Substitutions in a minibinder against the MutS connector domain

The target is the connector domain of MutS, a DNA mismatch repair protein, from Pentapetalae.

Target sequence: MEDDTGERSSFVIGLIENRAKEVGVAAFDLRSASLHLSEYIETSSSYQNTKTLLHFYDPIVIIVPPNKLAPDGMVGVSELVDKFYSSIRKVTMVRGCFDDTRGAVLVKSLAAKEPSALGLDTYYKQYYLCLAAAAATIKWYH

Starting design, a 65-residue minibinder and the first template: MYAEVELWEDDGVYFVELVMYKDESKEEKTSSILNLLKDKKEAEKFYEKLKKHAKKLAEFHESLN

Structure prediction before any mutation:
């Protein structure tokens, strides 16, 4: 997202969706090395929340897992990126890279001095999709 | 459509939630986006940035209908 001074966004965003229409997002700011984690439910097939978040971040790279094999095959965040964000570099990473356990370790290593507070363990299990997105995004970044 | 941004902390995790309401009465919530941040200063900065853009984000969100 450009600000009033015309500066461009430097975010890399990882996206992953489960079958319950929950979407996990990791937005990594290349300028500050900040990591933003987001998670939400898409209440309609239009992916209104995901589009709003992508509009806000205006990323330079979007990282997604491969499409799941299903009868229609091409439903989900990967198809959304192809249809509406074709001008942004799409990176497909194998689904094993979207590892929420690894993501939790990475986020804890980036956290403040007391990252293993009890609440962190509880919430990381609940919000596993954004941690999975974080693992892939950080792995891609390096 | 009316957007509100909330910030709170629980057990060392900072939450910033962008909430979309049908209108300013806030009687009907249409959706929300929950954000989790590890650092208080980062969370406060993100909260202020979302608040600054809240009206435009609500307008964009509504335009996608």
């Amino acid at each position: 997202m450009e600000d009033d001074t015309g500066e461009r966004s430097s975010f890399v965003i990882g996206l992953i969706e489960n079958r319950a229409k929950e979407v996990g997002v990791a937005a990594f700011d290349l300028r500050s090395a900040s990591l933003h984690l987001s998670e939400y439910i898409e209440t309609s097939s239009s992916y209104q929340n995901t589009k709003t978040l992508l509009h806000f971040y205006d990323p330079i790279v979007i990282i997604v897992p491969p499409n799941k094999l299903a009868p229609d095959g091409m439903v989900g965040v990967s198809e959304l990126v192809d249809k509406f964000y074709s001008s942004i570099r799409k990176v497909t990473m194998v689904r094993g890279c979207f590892d929420d356990t690894r993501g939790a370790v990475l986020v804890k290593s980036l956290a403040a001095k007391e990252p293993s507070a009890l609440g962190l363990d509880t919430y990381y299990k609940q919000y596993y999709l954004c941690l999975a997105a974080a693992a892939a995004t950080i792995k891609w970044y390096h | 459509m009316y957007a509100e941004v909330e910030l709170w902390e629980d057990d060392g995790v900072y939450f910033v939630e962008l909430v979309m309401y049908k209108d300013e009465s806030k009687e009907e919530k249409t959706s929300s986006i929950l954000n989790l941040l590890k650092d208080k200063k980062e969370a406060e900065k993100f909260y202020e940035k979302l608040k600054k853009h809240a009206k435009k984000l609500a307008e964009f969100h509504e335009s996608l209908n």

Nobody has made or tested any binder described here; the structures and the effects on binding are all computed predictions.

Would K52→A, in helix 1 of the binder, strengthen how the binder grips the target?
Prediction: No, binding stays roughly where it was, and the template keeps K52. In the template, K52 forms a salt bridge with the target's D4. Alanine has no charge to offer and makes no steady contact with the target. The likely inference is that this charge pair adds little to the modelled grip.

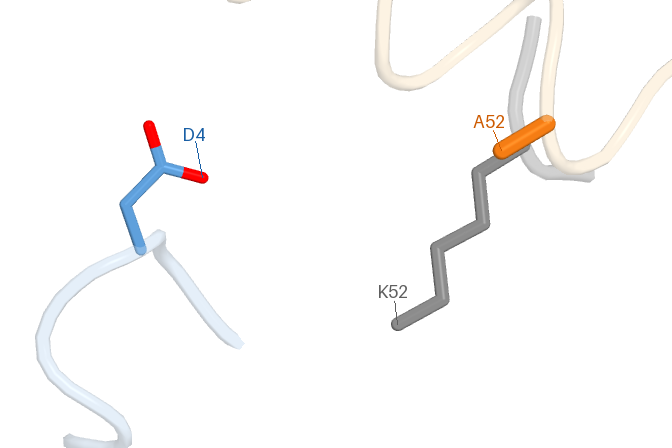
K52→A in close-up, with the old side chain in gray, the new one in orange and the target's D4 in blue. Only one of the repeated predictions is pictured each time, with dashes for its possible hydrogen bonds; the text goes by what most predictions agree on, which may be fewer bonds.

Will the target be bound less tightly after L34→A, in strand 3 of the binder?
Prediction: Yes, far less tightly, so L34 stays in the template. L34 packs against the target's Y127, and its backbone hydrogen-bonds with the backbone of the target's E39. A34 only grazes the target's L37, and the whole binder shifts in the model. Elsewhere, D10 loses its hydrogen bond to the target's Y123, V13 its packing on that same residue, and S31 its hydrogen bond to the target's N49. Alanine is probably too small to fill leucine's place beside Y127.

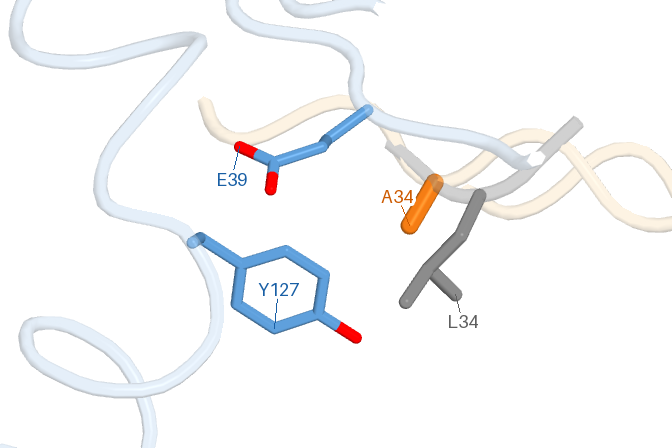
L34→A in close-up, with the target's E39 and Y127.

Would you kindly tell me whether the N65→T variant, changed at the very end of the binder's chain, is a gain or a loss for binding, in your view?
Prediction: Seemingly neither; a wash. The template is unchanged. N65 hydrogen-bonds to the target's Q48, while T65 makes only slight contact with it. That one polar link at the chain end seems to count for little.

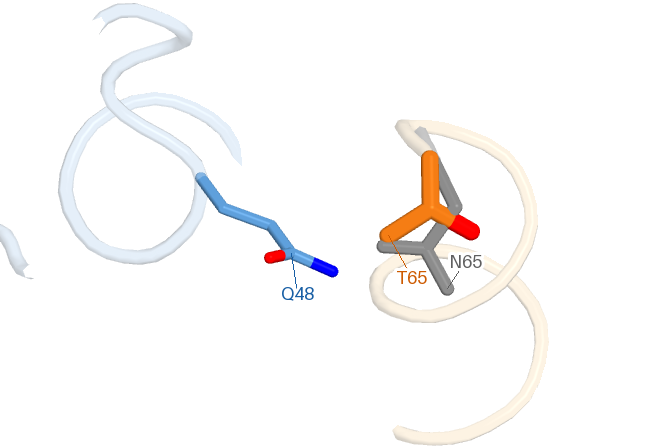
N65→T in close-up, with the target's Q48.

Would E42→I together with L57→V, both in helix 1, strengthen how the binder grips the target?
Prediction: No, the pair weakens the grip by a wide margin, and neither substitution is kept. E42 lightly touches the target's S34; I42 lightly touches S34 and H36. L57 packs on the target's F56, but V57 has only faint contact with T52 and F56. The binder's L37 gains packing on the target's H36, which evidently does not compensate. Valine's smaller side chain may cover F56 less well, though this step cannot separate the two changes.

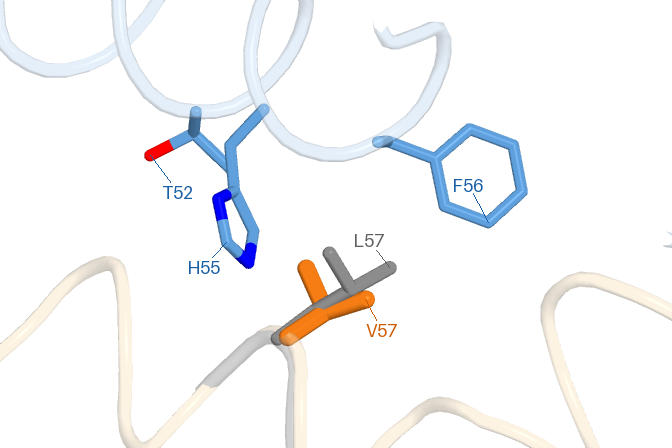
L57→V in close-up, with the target's T52, H55 and F56.

Will the target be bound less tightly after I33→A and L34→F, neighbors in strand 3?
Prediction: Yes, far less tightly, and the template holds on to I33 and L34. I33 packs on the target's Y40 and N49, whereas A33 packs on S38 instead. F34 still packs on the target's Y127, but its backbone pairing moves from the target's E39 to L37. The binder settles in a shifted position, where V13 no longer packs on Y123, nor L36 on Y127. The bulkier ring at 34 may not fit the original placement; with I33 shrunk at the same time, that remains a guess.

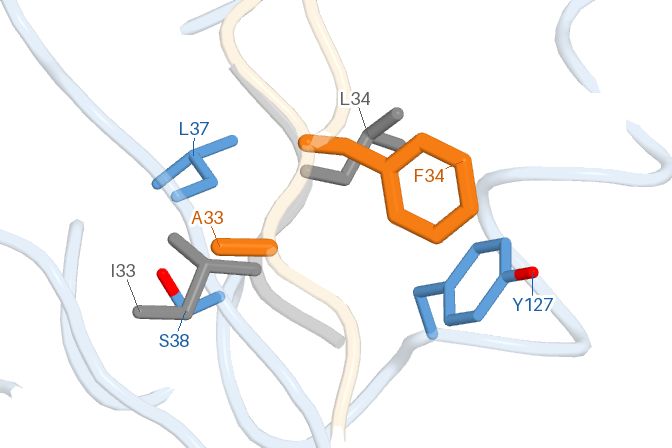
I33→A and L34→F in close-up, the old binder laid onto the new pose, with the target's L37, S38 and Y127.

Would you kindly tell me whether the variant with V5→I in strand 1 and K49→Y in helix 1 is a gain or a loss for binding, in your view?
Prediction: Seemingly a loss, so both residues stay as they were. Position 5 has no steady contact with the target before or after. K49 packs on the target's F56, and Y49 packs on both F56 and M1. On contacts alone the variant looks no poorer, so they do not explain the result, and the pair leaves open which change matters.

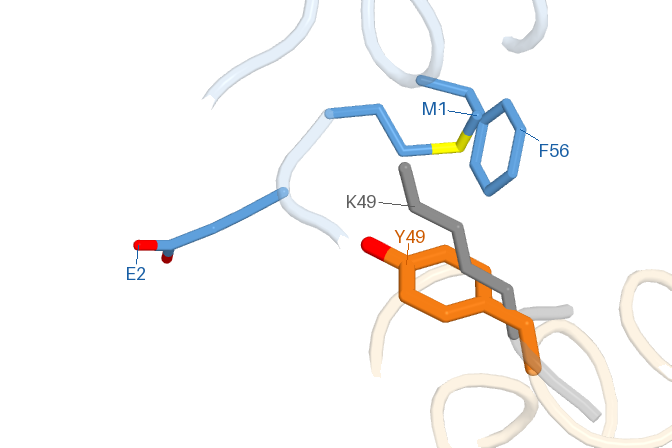
K49→Y in close-up, with the target's M1, E2 and F56.

Would L36→K in strand 3 together with H61→F in helix 1 strengthen how the binder grips the target?
Prediction: No, it weakens the grip severely, and the template is retained. L36 packs on the target's Y127 and pairs backbone to backbone with the target's L37. H61 packs on Q48 and N49, hydrogen-bonds to T52, and makes a further hydrogen bond to Q48 through its own backbone. For the variant, the model finds no placement it can trust, so no new contacts can be read. One plausible cause is lysine's charge where a nonpolar side chain had packed, but H61→F may share the blame.

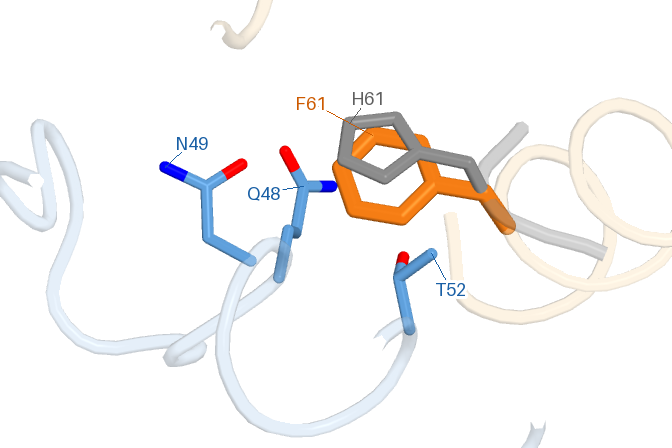
H61→F in close-up, with the target's Q48, N49 and T52.

Will the target be bound less tightly after V13→G in strand 2 and E42→K in helix 1?
Prediction: Yes, far less tightly; V13 and E42 remain. V13 packs on the target's L120 and Y123, and G13 has no steady contact at all. Position 42 lightly touches the target's S34 with either residue, although its charge is reversed. Glycine has no side chain with which to pack, which probably accounts for much of the loss, but the charge reversal is not ruled out.

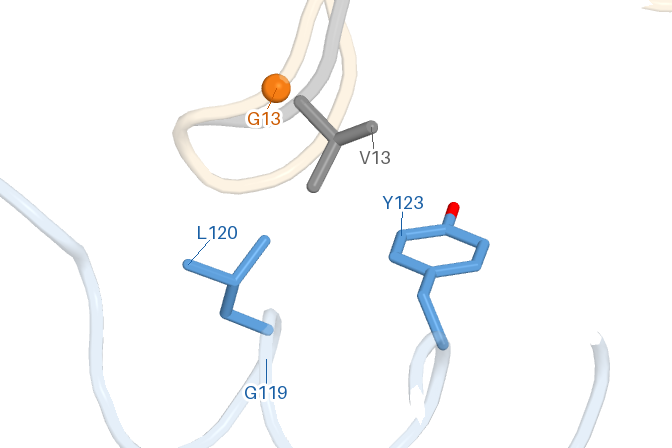
V13→G in close-up, with the target's G119, L120 and Y123.

Would you kindly tell me whether the H53→W and F60→Q variant, both changes in helix 1, is a gain or a loss for binding, in your view?
Prediction: Seemingly a loss, and a large one, so the template stands. H53 packs on the target's F56; W53 packs on F56 and H55. F60 packs on T52 and H55, while Q60 has no steady contact. Around them, S31 swaps its hydrogen bond from N49 to T52, S32 gains one to N49 through its backbone, and I33 packs on T52. L57 comes off F56, and H61 loses its backbone hydrogen bond to Q48. Polar glutamine is likely a poor stand-in for a nonpolar ring at 60, though the tryptophan could also contribute.

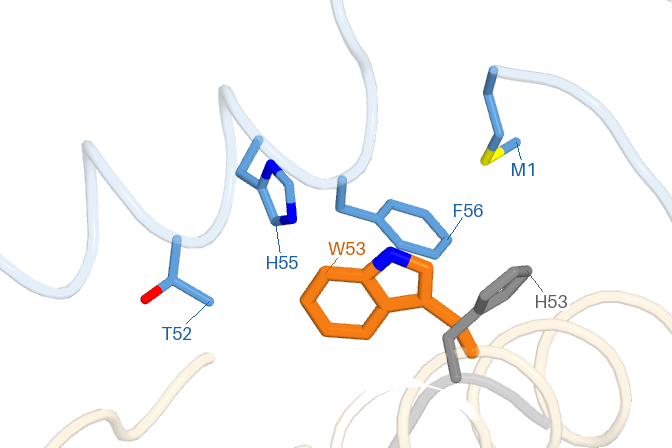
H53→W in close-up, with the target's M1, T52, H55 and F56.

Would L50→Q together with F60→M, again both in helix 1, strengthen how the binder grips the target?
Prediction: No, it weakens the grip, and neither is carried forward. Q50 still packs on the target's F56, as L50 did. M60 keeps F60's packing on H55 but not on T52. D11 gains a hydrogen bond to T122, V13 packs on G119 and F15 on Y127, while L64 leaves Q48. Despite those gains the predicted result is poorer, perhaps because polar glutamine suits the aromatic F56 less than leucine does. The share of each substitution is unknown.

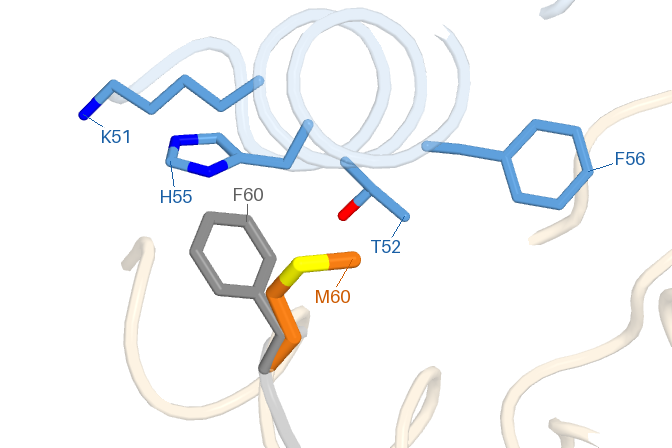
F60→M in close-up, with the target's K51, T52, H55 and F56.

Will the target be bound less tightly after L36→M in strand 3?
Prediction: No, about equally tightly, and L36 stays in the template. M36 keeps the backbone pairing with the target's L37 and the packing on Y127, and also packs on that L37. The binder's own L37 gains packing on the target's H36. Methionine is nonpolar and similar in size to leucine, which fits the even result.

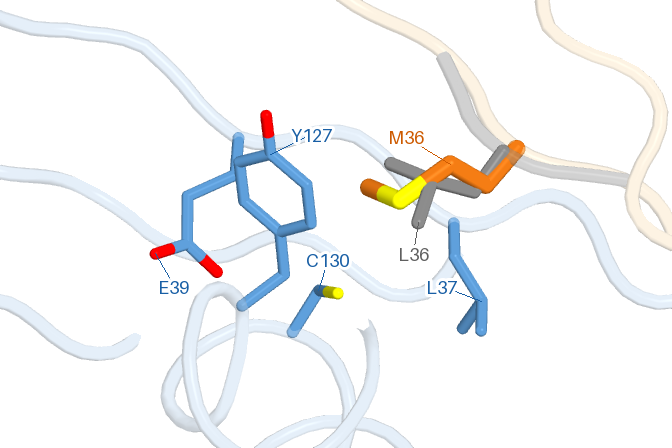
L36→M in close-up, with the target's L37, E39, Y127 and C130.

Would you kindly tell me whether the variant with N35→R in strand 3 and L50→I in helix 1 is a gain or a loss for binding, in your view?
Prediction: Seemingly a heavy loss, so N35 and L50 are kept. N35 hydrogen-bonds to the target's S38; R35 instead hydrogen-bonds to H36 and packs on it. I50 still packs on F56. Elsewhere V13 loses L120, S31 its hydrogen bond to N49, and K49 its packing on F56. These scattered losses fit a weaker grip, but the contacts do not show which substitution brings them about.

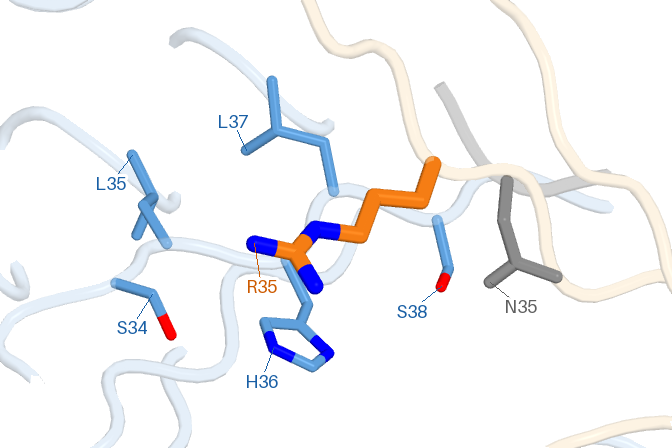
N35→R in close-up, with the target's S34, L35, H36, L37 and S38.

Would L50→W in helix 1 strengthen how the binder grips the target?
Prediction: No, binding stays roughly where it was, and the template does not change. W50 packs on the target's F56, as leucine did, and adds L53. S32 gains a backbone hydrogen bond to N49, and I33 packs on T52. H61 exchanges its hydrogen bond to T52 for one to N49, and F46 loses its packing on F56. The gains and losses seem to cancel.

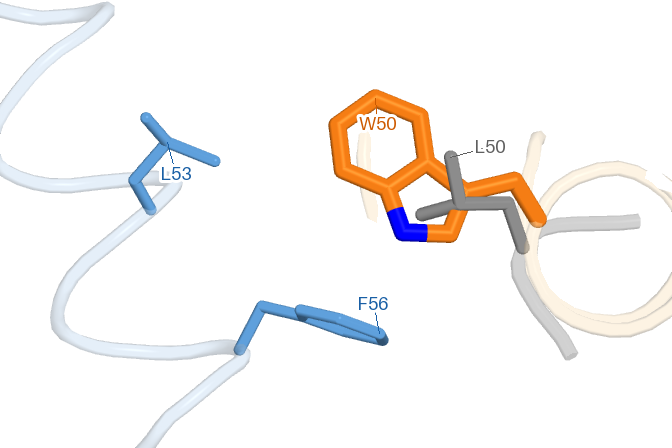
L50→W in close-up, with the target's L53 and F56.

Will the target be bound less tightly after K38→I, in the loop following strand 3?
Prediction: No, more tightly. I38 is carried forward, and the design that bears it becomes the template. K38 packs on the target's L110 and A111; I38 packs on both and on V107. I33 also gains packing on T52, and the binder's L37 on H36. H61 now hydrogen-bonds to N49 rather than T52 and no longer packs on N49, while V13 loses L120. A nonpolar side chain probably suits this nonpolar patch better than a charged one.

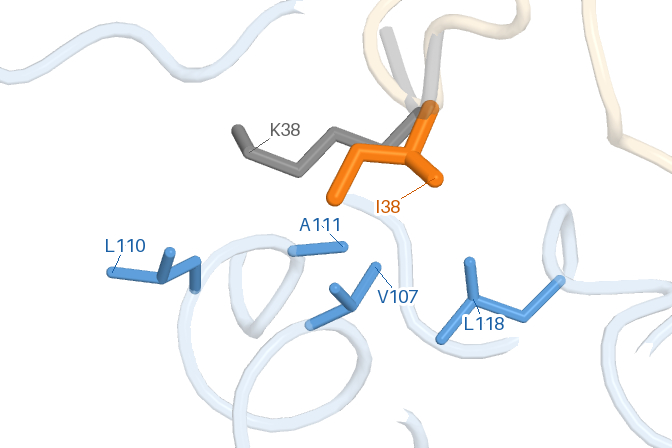
K38→I in close-up, with the target's V107, L110, A111 and L118.

Would you kindly tell me whether adding N35→F in strand 3 and H61→Y in helix 1 to the I38 template is a gain or a loss for binding, in your view?
Prediction: Seemingly a gain. Both substitutions are carried forward, joining I38 in the new template. N35 hydrogen-bonds to the target's S38, whereas F35 packs on S38, L53 and Y57. Y61 keeps the backbone hydrogen bond to Q48 and the packing on Q48; it packs on N49 instead of T52 and gives up the hydrogen bond to N49. L34 gains a backbone hydrogen bond to S38, and H53 packs on F56. Against that, I33 loses L53, F46 loses Y57, K49 loses F56, and K45 comes near the like-charged R31 of the target. The nonpolar ring at 35 probably helps by covering L53 and Y57, but the pair does not isolate it.

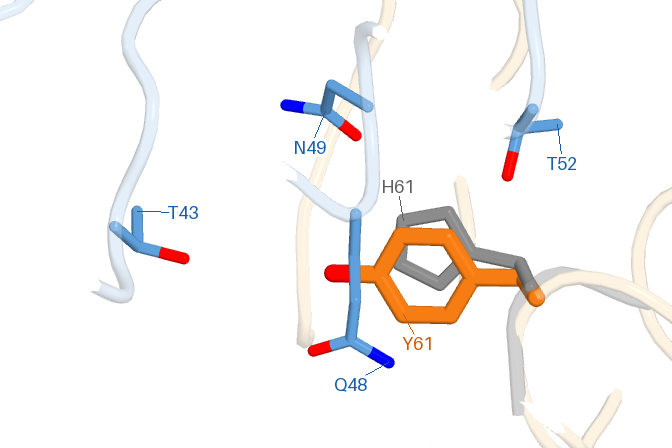
H61→Y in close-up, with the target's T43, Q48, N49 and T52.

Would F35→I in strand 3 together with D39→E in the next loop strengthen how the binder grips the target?
Prediction: No, it weakens the grip, so F35 and D39 stay. I35 packs on the target's H36 and gives up S38, L53 and Y57. The binder's D39 has no steady contact, and E39 only skims the target's S34 and L110. D11 gains packing on G119, V13 on L120 and I33 on L53; D10 loses Y123, F15 loses Y127, and S31 its hydrogen bond to N49. Isoleucine is smaller than phenylalanine and not aromatic, which may be why it covers less here, though D39→E came along too.

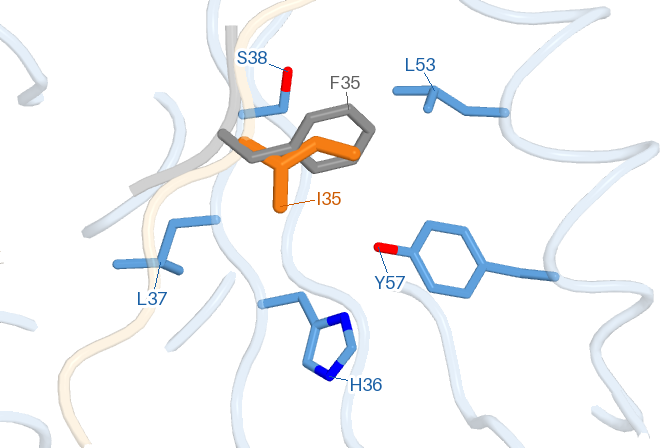
F35→I in close-up, with the target's H36, L37, S38, L53 and Y57.

Will the target be bound less tightly after F15→W in strand 2?
Prediction: No, about equally tightly, and F15 remains. Both residues pack on the target's Y123 and Y127. D11 gains a hydrogen bond to Y123 and I38 packs on L118, while D10 loses its packing on Y123. One large aromatic side chain appears to do the work of another.

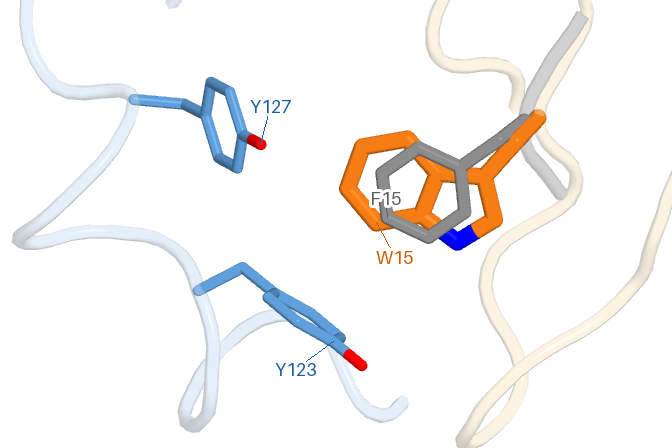
F15→W in close-up, with the target's Y123 and Y127.

The best design overall is the template carrying K38→I, N35→F and H61→Y, predicted to bind far more tightly than the starting design.

Final design: MYAEVELWEDDGVYFVELVMYKDESKEEKTSSILFLLIDKKEAEKFYEKLKKHAKKLAEFYESLN

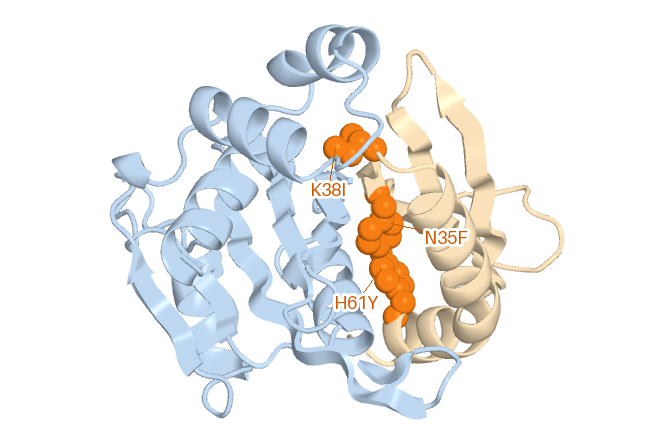
The whole final complex, with the target in pale blue, the binder in pale orange, and the side chains that differ from the start as orange spheres.

What does this target want from a binder? The predictions favor a broad nonpolar face, held in place by strand pairing. In strand 3, position 34 wants leucine, which packs on the target's Y127 while its backbone pairs with E39: alanine alone is predicted to cost a great deal, and phenylalanine fares badly too, though alongside I33→A. Position 36 also faces Y127 and accepts leucine or methionine; lysine there belongs to a failed pair. Position 38 favors isoleucine over lysine beside V107, L110 and A111, the clearest single gain.

Position 35 seems to favor phenylalanine against S38, L53 and Y57. Arginine and isoleucine do worse there, but every change at 35 came with a partner. In strand 2, position 15 takes phenylalanine or tryptophan against Y123 and Y127, and position 13 probably needs a real side chain, since glycine is part of a large loss.

Helix 1 covers the target's F56 with F46, L50, H53 and L57. Position 50 tolerates tryptophan as well as leucine, while glutamine and isoleucine appear only in weaker pairs. F60 is best left alone, as both variants that replace it lose. Tyrosine at 61 is part of a winning pair, so its own share is unknown.

At the edges, the salt bridge from K52 to D4 and the hydrogen bond from N65 to Q48 look expendable one at a time. The predictions advise against shrinking the side chains that pack on the target's aromatic residues, and against putting charge where nonpolar contact is available. They also advise against judging by contacts alone: the pair containing K49→Y gains a contact and is still predicted to bind less well.